Improving the predicted binding of a minibinder to a Roadblock/LAMTOR2 domain

The target was a bacterial Roadblock/LAMTOR2 domain-containing protein, and the binder was a helical miniprotein of 68 residues. All structures and binding effects described here were computed rather than measured.

Target sequence: MFRTIFNDIQARNPEIYLIGIWGKDGLELEKAVYLPPDADTDLLGAELAEVVGKLDNLEVTSADFHIEYISGKFKIMAHSLNSGYFLLFFSGPNLISGKLNYYLNLKKDDILALL

Starting design: NIVLTDEQFSKKNFFLAKTFLEFKDKISPELKEMFRQVNRLGSSKKDPEKYLELFNAVMAELEKQLAQ

Computed backbone of the complex, before any changes:
């Protein structure tokens, strides 16, 4: 179900180490790990939930949005799905974000249907 | 000796996380923290006996708080 969709996204974007769904309350719903990263990812979703929650409260960001954290070692992306959930991507630095965003937009409705 | 497969962990933890989202505004801060701790234990997919014990405990306490 989720795993099949996540596997398809990862196959098209092989730099991805991890794909998951978190509640904006900080609880993990689903997680697929393709390459164990050096970082502690157990807390990553909970920490990003606070950031995403604050962005949801901004009047100018009431619609779909995503954030990117870009460093020399990693890319971390969070995509707000609706009022309750967000997608998390953790990847190597060479991920092409526009390519991921394209494939994610193709799969978003399927993901939302499973929630 | 209790055993859970990774899939069984994921299904229970998915249910736990959805339940928390539904009721988080109706429960005590202490119960919220218990949900968070159980969710993290389920994500680790380790120690199924402890996970099930705590899972059942938070669901029972949720039922108690919602009945009040």
């Amino acid at each position: 179900m989720f795993r099949t969709i996540f596997n398809d996204i990862q196959a098209r974007n092989p730099e991805i180490y991890l794909i998951g769904i978190w509640g904006k309350d900080g609880l993990e719903l689903e997680k697929a790990v393709y390459l164990p990263p050096d970082a502690d990812t157990d807390l990553l979703g909970a920490e990003l939930a606070e950031v995403v929650g604050k962005l949801d409260n901004l009047e100018v960001t009431s619609a779909d949005f995503h954030i990117e954290y870009i460093s020399g070692k990693f890319k971390i992306m969070a995509h707000s799905l609706n009022s309750g959930y967000f997608l998390l991507f953790f990847s190597g630095p060479n991920l092409i974000s526009g390519k991921l965003n394209y494939y994610l937009n193709l799969k978003k409705d399927d993901i939302l249907a499973l929630l | 000796n209790i055993v859970l497969t990774d899939e069984q962990f994921s299904k229970k933890n998915f249910f736990l996380a959805k339940t928390f989202l539904e009721f988080k505004d109706k429960i005590s801060p202490e119960l919220k923290e218990m949900f968070r701790q159980v969710n993290r234990l389920g994500s680790s997919k380790k120690d199924p006996e402890k996970y099930l014990e705590l899972f059942n405990a938070v669901m029972a306490e949720l039922e108690k708080q919602l009945a009040q």

The starting design laid two helices against a target loop and strand running from D25 to K31. On the binder's first helix, F14, A17 and F20 covered target L27, L29 and their neighbours, while L21 reached target G84 and Y85. On the second, N39 and S43 supplied hydrogen bonds, and R36 and R40 leaned on target L27 and L43, respectively. Each mutant was made from the best design so far, the incumbent, and compared with it. All replacements were in the binder.

1. F14→H/S43→Q. F14 had rested against target F2, L29 and E30, and S43 had hydrogen-bonded to target E28 and K31. Computationally, this mutant bound far less favorably than the incumbent. No reliable binding arrangement emerged. Glutamine may have been too long for the serine's place, but the two effects could not be separated.

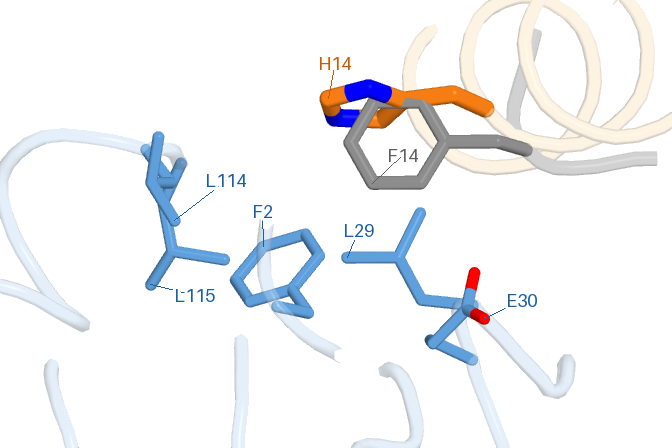
F14→H near target F2, L29 and E30, with the old side chain in gray, the new one in orange and target residues in blue. In every panel, a dashed line is a polar contact in that particular model; some don't hold up in repeat predictions, and the text doesn't count them.

2. N39→I/S44→K. N39 had lain against target L27 and hydrogen-bonded to the backbone of target E28, while S44 had no lasting contact. With these replacements, the modelled complex appeared much less stable, and its geometry was uncertain. An isoleucine side chain cannot form hydrogen bonds, so losing the backbone link was a plausible cause.

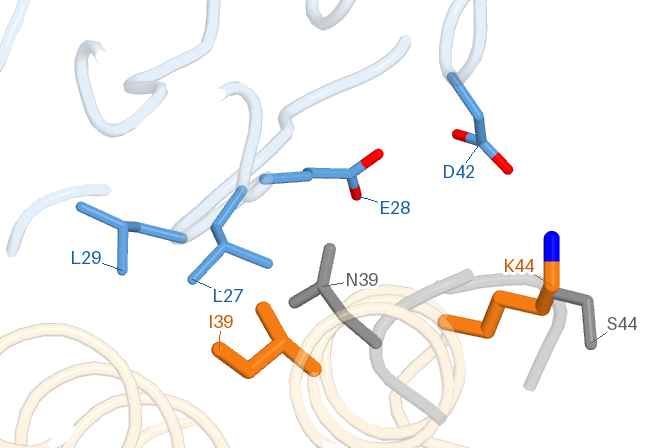
N39→I/S44→K beside target L27, E28, L29 and D42.

3. F14→L/L21→W. F14 had covered target F2, L29 and E30, and L21 had met target G84 and Y85. The predicted verdict was a large loss. The binder could not be placed with confidence. Removing one aromatic ring and adding a bulkier one two turns along may have upset the seating of the first helix.

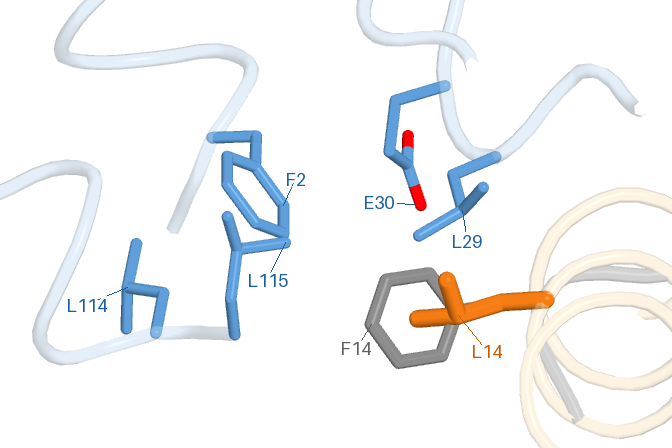
F14→L overlaid near target F2, L29 and E30.

4. F20→Y/R40→P. F20 had pressed on target D25 and L27, and R40 on target L43. The model suggested that this pair severely hindered recognition of the target. It gave no dependable complex. Proline lacks the backbone hydrogen that a helix needs and could have bent the second helix, though the tyrosine may also have contributed.

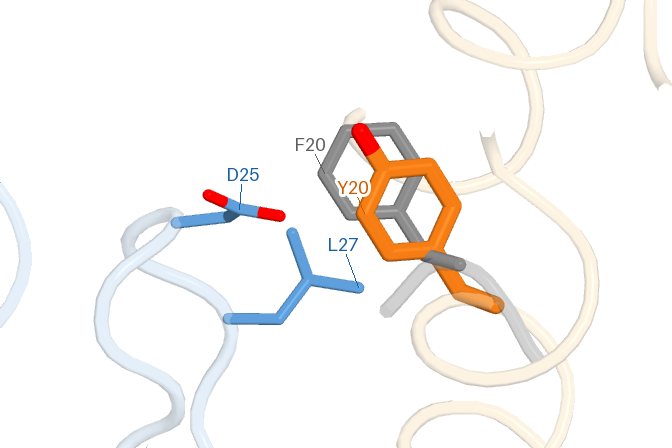
F20→Y next to target D25 and L27.

5. K18→R/S43→R. K18 had only grazed target L29, Y85 and L115, whereas S43 had hydrogen-bonded to target E28 and K31. Predicted binding was far weaker than the incumbent's, with no well-defined placement. Arginine might seem a natural partner for target E28, but it is much larger than serine and may have found no room.

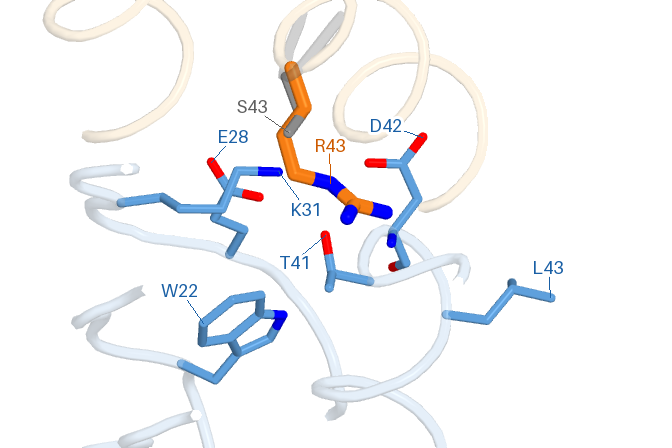
S43→R overlaid among target W22, E28, K31 and D42.

6. K18→I/F20→Y. K18 had brushed target L29, Y85 and L115, and F20 had sat against target D25 and L27. The computed complex appeared far less stable. Its arrangement was unresolved, leaving no contacts to interpret. Tyrosine was a suspect for the second time, although isoleucine also removed a charge and added a branched side chain.

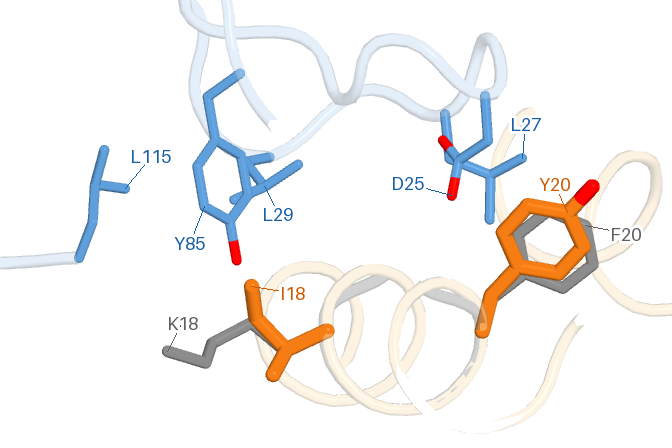
K18→I/F20→Y overlaid near target D25, L27, L29 and Y85.

7. N13→K/A17→F. N13 had made only glancing contact with target E28, while A17 had nestled against target L27 and L29. The prediction for this pair was a heavy loss, without a trustworthy complex. Alanine's single methyl group allows a helix to approach closely, and a phenyl ring may have wedged the surfaces apart.

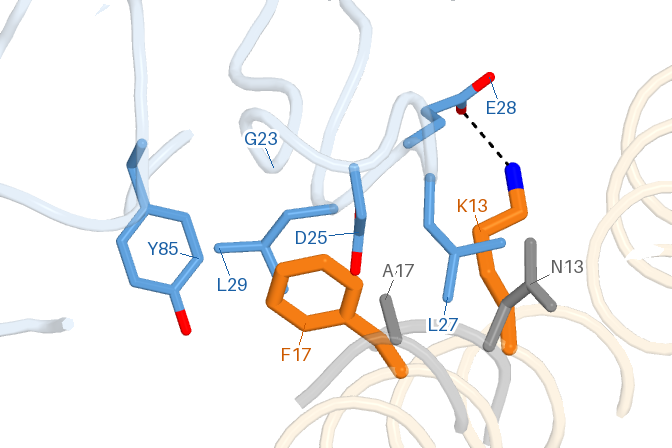
N13→K/A17→F by target L27, E28 and L29.

8. L21→N/K45→R. L21 had touched target G84 and Y85, and K45, in a loop, had no persistent partner. The model suggested that these replacements enhanced recognition, and the mutant became the incumbent. N21 stayed against target Y85 and added a hydrogen bond to target D25, so a polar amide plausibly suited this acidic edge. R45 came near target R3, a like charge that offered no obvious benefit. Elsewhere, binder D6 formed a salt bridge with target R3 and binder S10 a hydrogen bond to target E30, while binder F14 left target E30 and binder R40 left target L43. Neither replacement could take the credit alone.

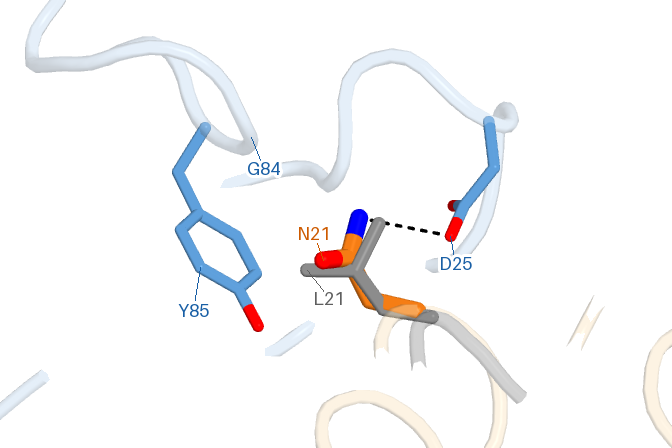
L21→N beside target D25, G84 and Y85.

9. S10→T/F14→L. In the new incumbent, S10 had hydrogen-bonded to target E30, and F14 had covered target F2 and L29. Computationally, the mutant bound much less favorably. T10 kept the hydrogen bond and touched target F2, while L14 lay against target L29 and L115. Binder N13 and R40 gained contacts, but binder D6 lost its salt bridge and binder A17 lost both target leucines. The first helix had probably shifted, and the new contacts apparently did not compensate.

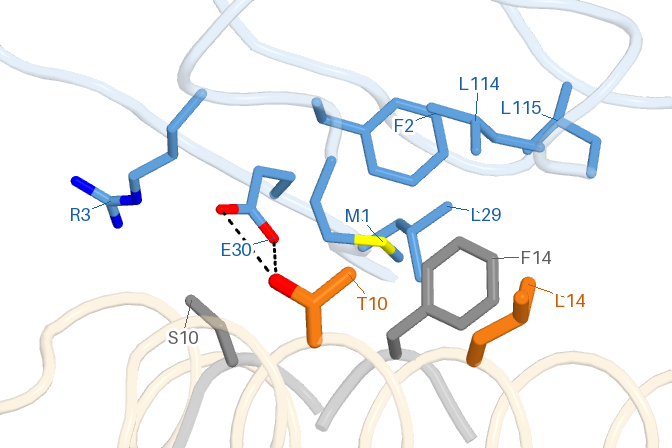
S10→T/F14→L near target F2, L29, E30 and L115.

10. S10→N/A17→R. S10 had bonded to target E30, and A17 had fitted against target L27 and L29. The predicted complex appeared less stable than the incumbent's, and the binder sat differently. N10 had no regular partner, while R17 lay along target G26, L27 and A46 and formed a salt bridge with target E50. The long arginine may have been unable to fit the alanine's place, gaining its charge pair only in a poorer arrangement.

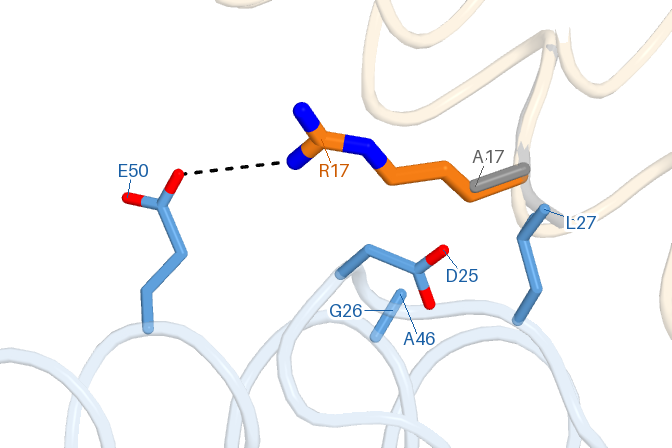
A17→R overlaid near target G26, L27, A46 and E50.

11. N21→W/S43→N. N21 had hydrogen-bonded to target D25 and touched target Y85, and S43 had bonded to target E28 and K31. The computed verdict was a large loss, with no credible placement. Either replacement could have been responsible, since both tryptophan at 21 and larger residues at 43 had appeared in earlier losses.

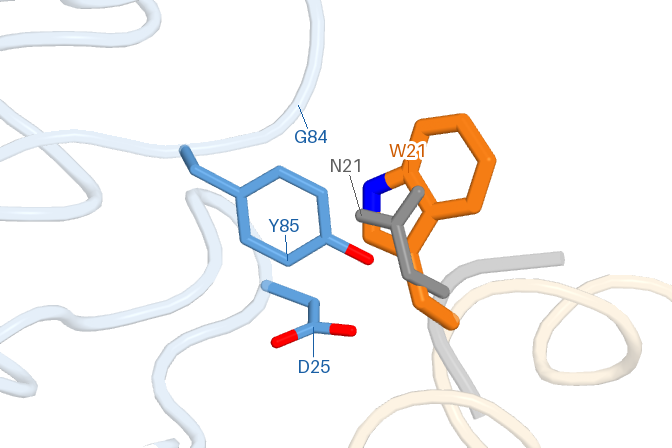
N21→W beside target D25, G84 and Y85.

12. F14→H/K18→R. F14 had rested on target F2 and L29, and K18 had skimmed target L29, Y85 and L115. The model indicated improved recognition, and this mutant became the incumbent. H14 stayed against target L29 and hydrogen-bonded to its backbone and to target E30. R18 hydrogen-bonded to the backbone of target L114. Binder R45 gained a salt bridge with target E28, binder R40 returned to target L43, and binder S43 bonded to target K31 through its own backbone. Binder S10 and N21 lost their contacts.

Histidine probably suited this partly polar patch by combining a flat ring with hydrogen-bonding nitrogens, and arginine offered reach, though their contributions were not separated. Both had appeared in losing mutants, 1 and 5, each time beside an S43 replacement. That pointed to position 43 as the trouble, with the caveat that the parent design had since changed.

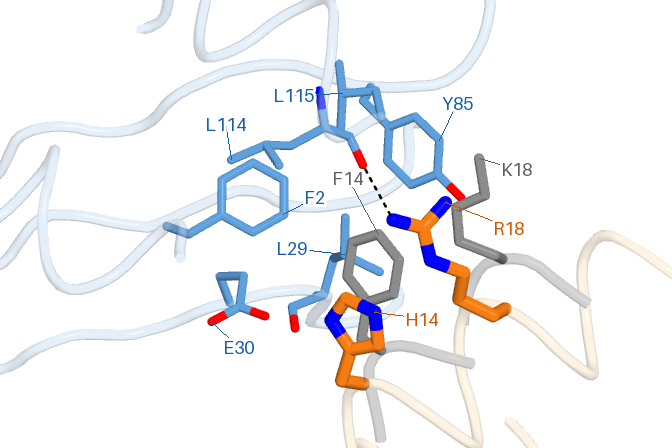
F14→H/K18→R near target F2, L29, E30 and L114.

13. F23→V/S43→Q. F23 had no sustained target contact, while S43 had bonded to target E28 and, through its backbone, to target K31. Predicted binding fell far below the incumbent's, and no convincing complex formed. Crowding at 43 was again plausible, but shrinking F23 could also have disturbed the binder's own packing.

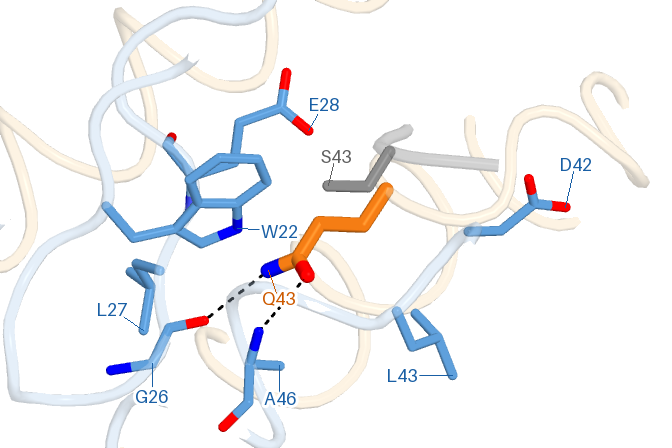
S43→Q among target W22, L27, E28 and D42.

14. N39→S/S43→Q. N39 had lain against target L27 and E28 and bonded to the latter's backbone, and S43 had held target E28 and K31. The modelled complex appeared far less stable and had no settled geometry. Serine may have been too short to reach the target backbone, so the pair may have weakened both of this helix's holds on target E28.

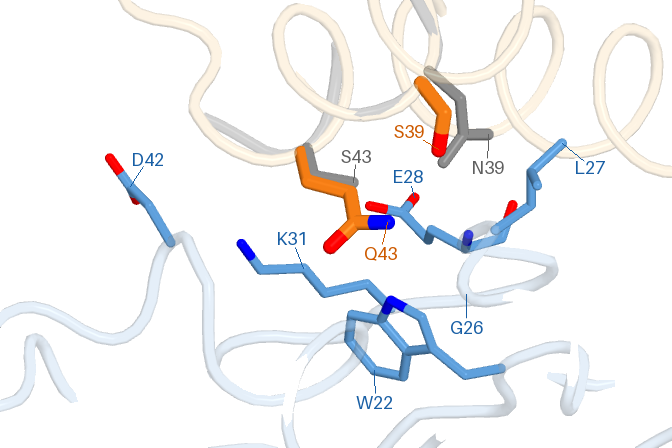
N39→S/S43→Q overlaid beside target L27, E28 and K31.

15. F20→Y/F23→V. F20 had lain on target D25 and L27, and F23 had no consistent partner on the target. The prediction was a large loss. Y20 kept the same neighbours, V23 stayed out of the interface, and binder A17 lost contact with target L27. That modest change did not explain so large a drop.

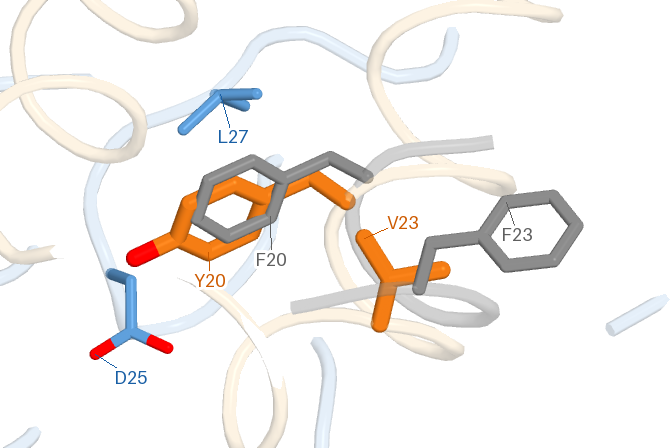
F20→Y/F23→V with target D25 and L27.

16. F20→Y/N39→S. F20 had touched target D25 and L27, while N39 had met target L27 and E28 and bonded to the latter's backbone. The model suggested that recognition was greatly hindered, and it could not position the binder reliably. Both residues flanked target L27, so an added hydroxyl on one side and a shorter side chain on the other may have spoiled the fit.

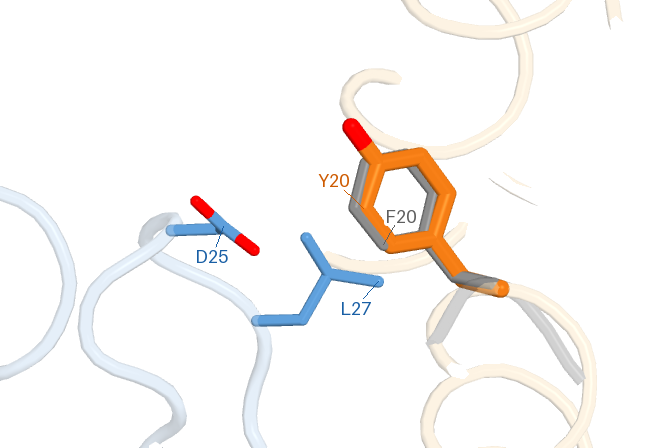
F20→Y overlaid next to target D25 and L27.

17. S43→Q/E53→K. S43 had bonded to target E28 and K31, and E53, on the third helix, had no enduring target contact. Computationally, this mutant bound far less favorably, with no dependable placement. Because E53 lay outside the interface, glutamine was the likelier cause, although the charge reversal could not be excluded.

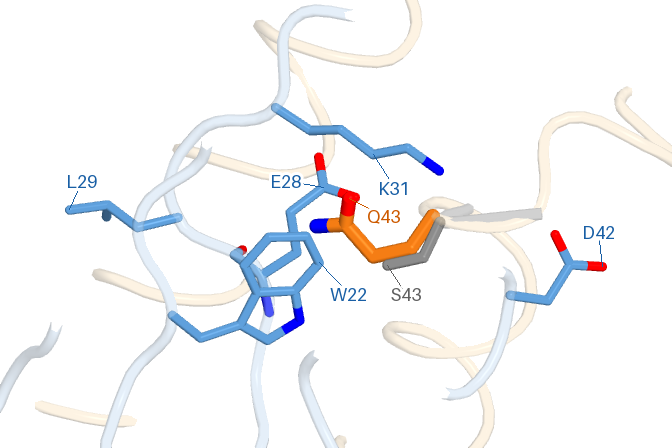
S43→Q overlaid among target W22, E28, K31 and D42.

The best design was mutant 12, carrying F14→H/K18→R/L21→N/K45→R. Its predicted binding was far better than the starting design's, and its interface was modelled with confidence.

Final design: NIVLTDEQFSKKNHFLARTFNEFKDKISPELKEMFRQVNRLGSSRKDPEKYLELFNAVMAELEKQLAQ

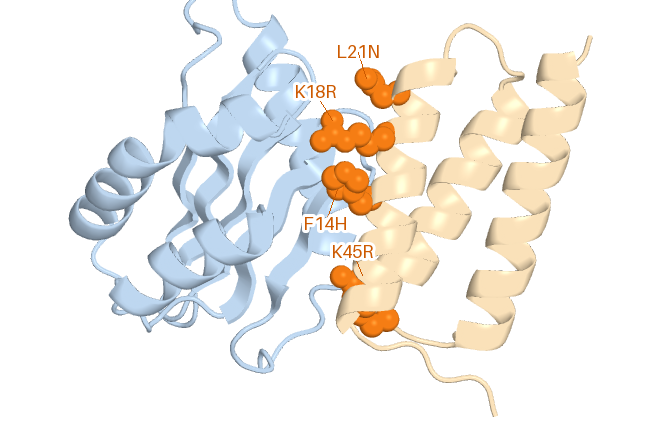
The whole final complex, with the target in pale blue, the binder in pale orange and the side chains that differ from the start as orange spheres.

The predictions favored a close fit over target L27 and L29, ringed by polar contacts. In the binder, that meant small A17 against both leucines, F20 over target D25 and L27, N39 bonded to the backbone of target E28, and compact S43 by target E28 and K31. The favored pair at 14 and 18 was a polar ring and a long hydrogen-bond donor, H14 and R18, reaching target L29, E30 and L114. Around the rim, binder D6, K24, R45 and K46 formed salt bridges with target R3, D25, E28 and D42, respectively. N21 arrived with a gain but had no steady contact in the end, so its value remained uncertain.

The predictions most consistently disfavored enlarging S43 or putting tyrosine at 20. They also went against bulk at 17, tryptophan at 21, leucine at 14, valine at 23, proline at 40, and isoleucine or serine at 39. Because every replacement was tested with a partner, these cautions were inferences, strongest where different pairings led to the same result.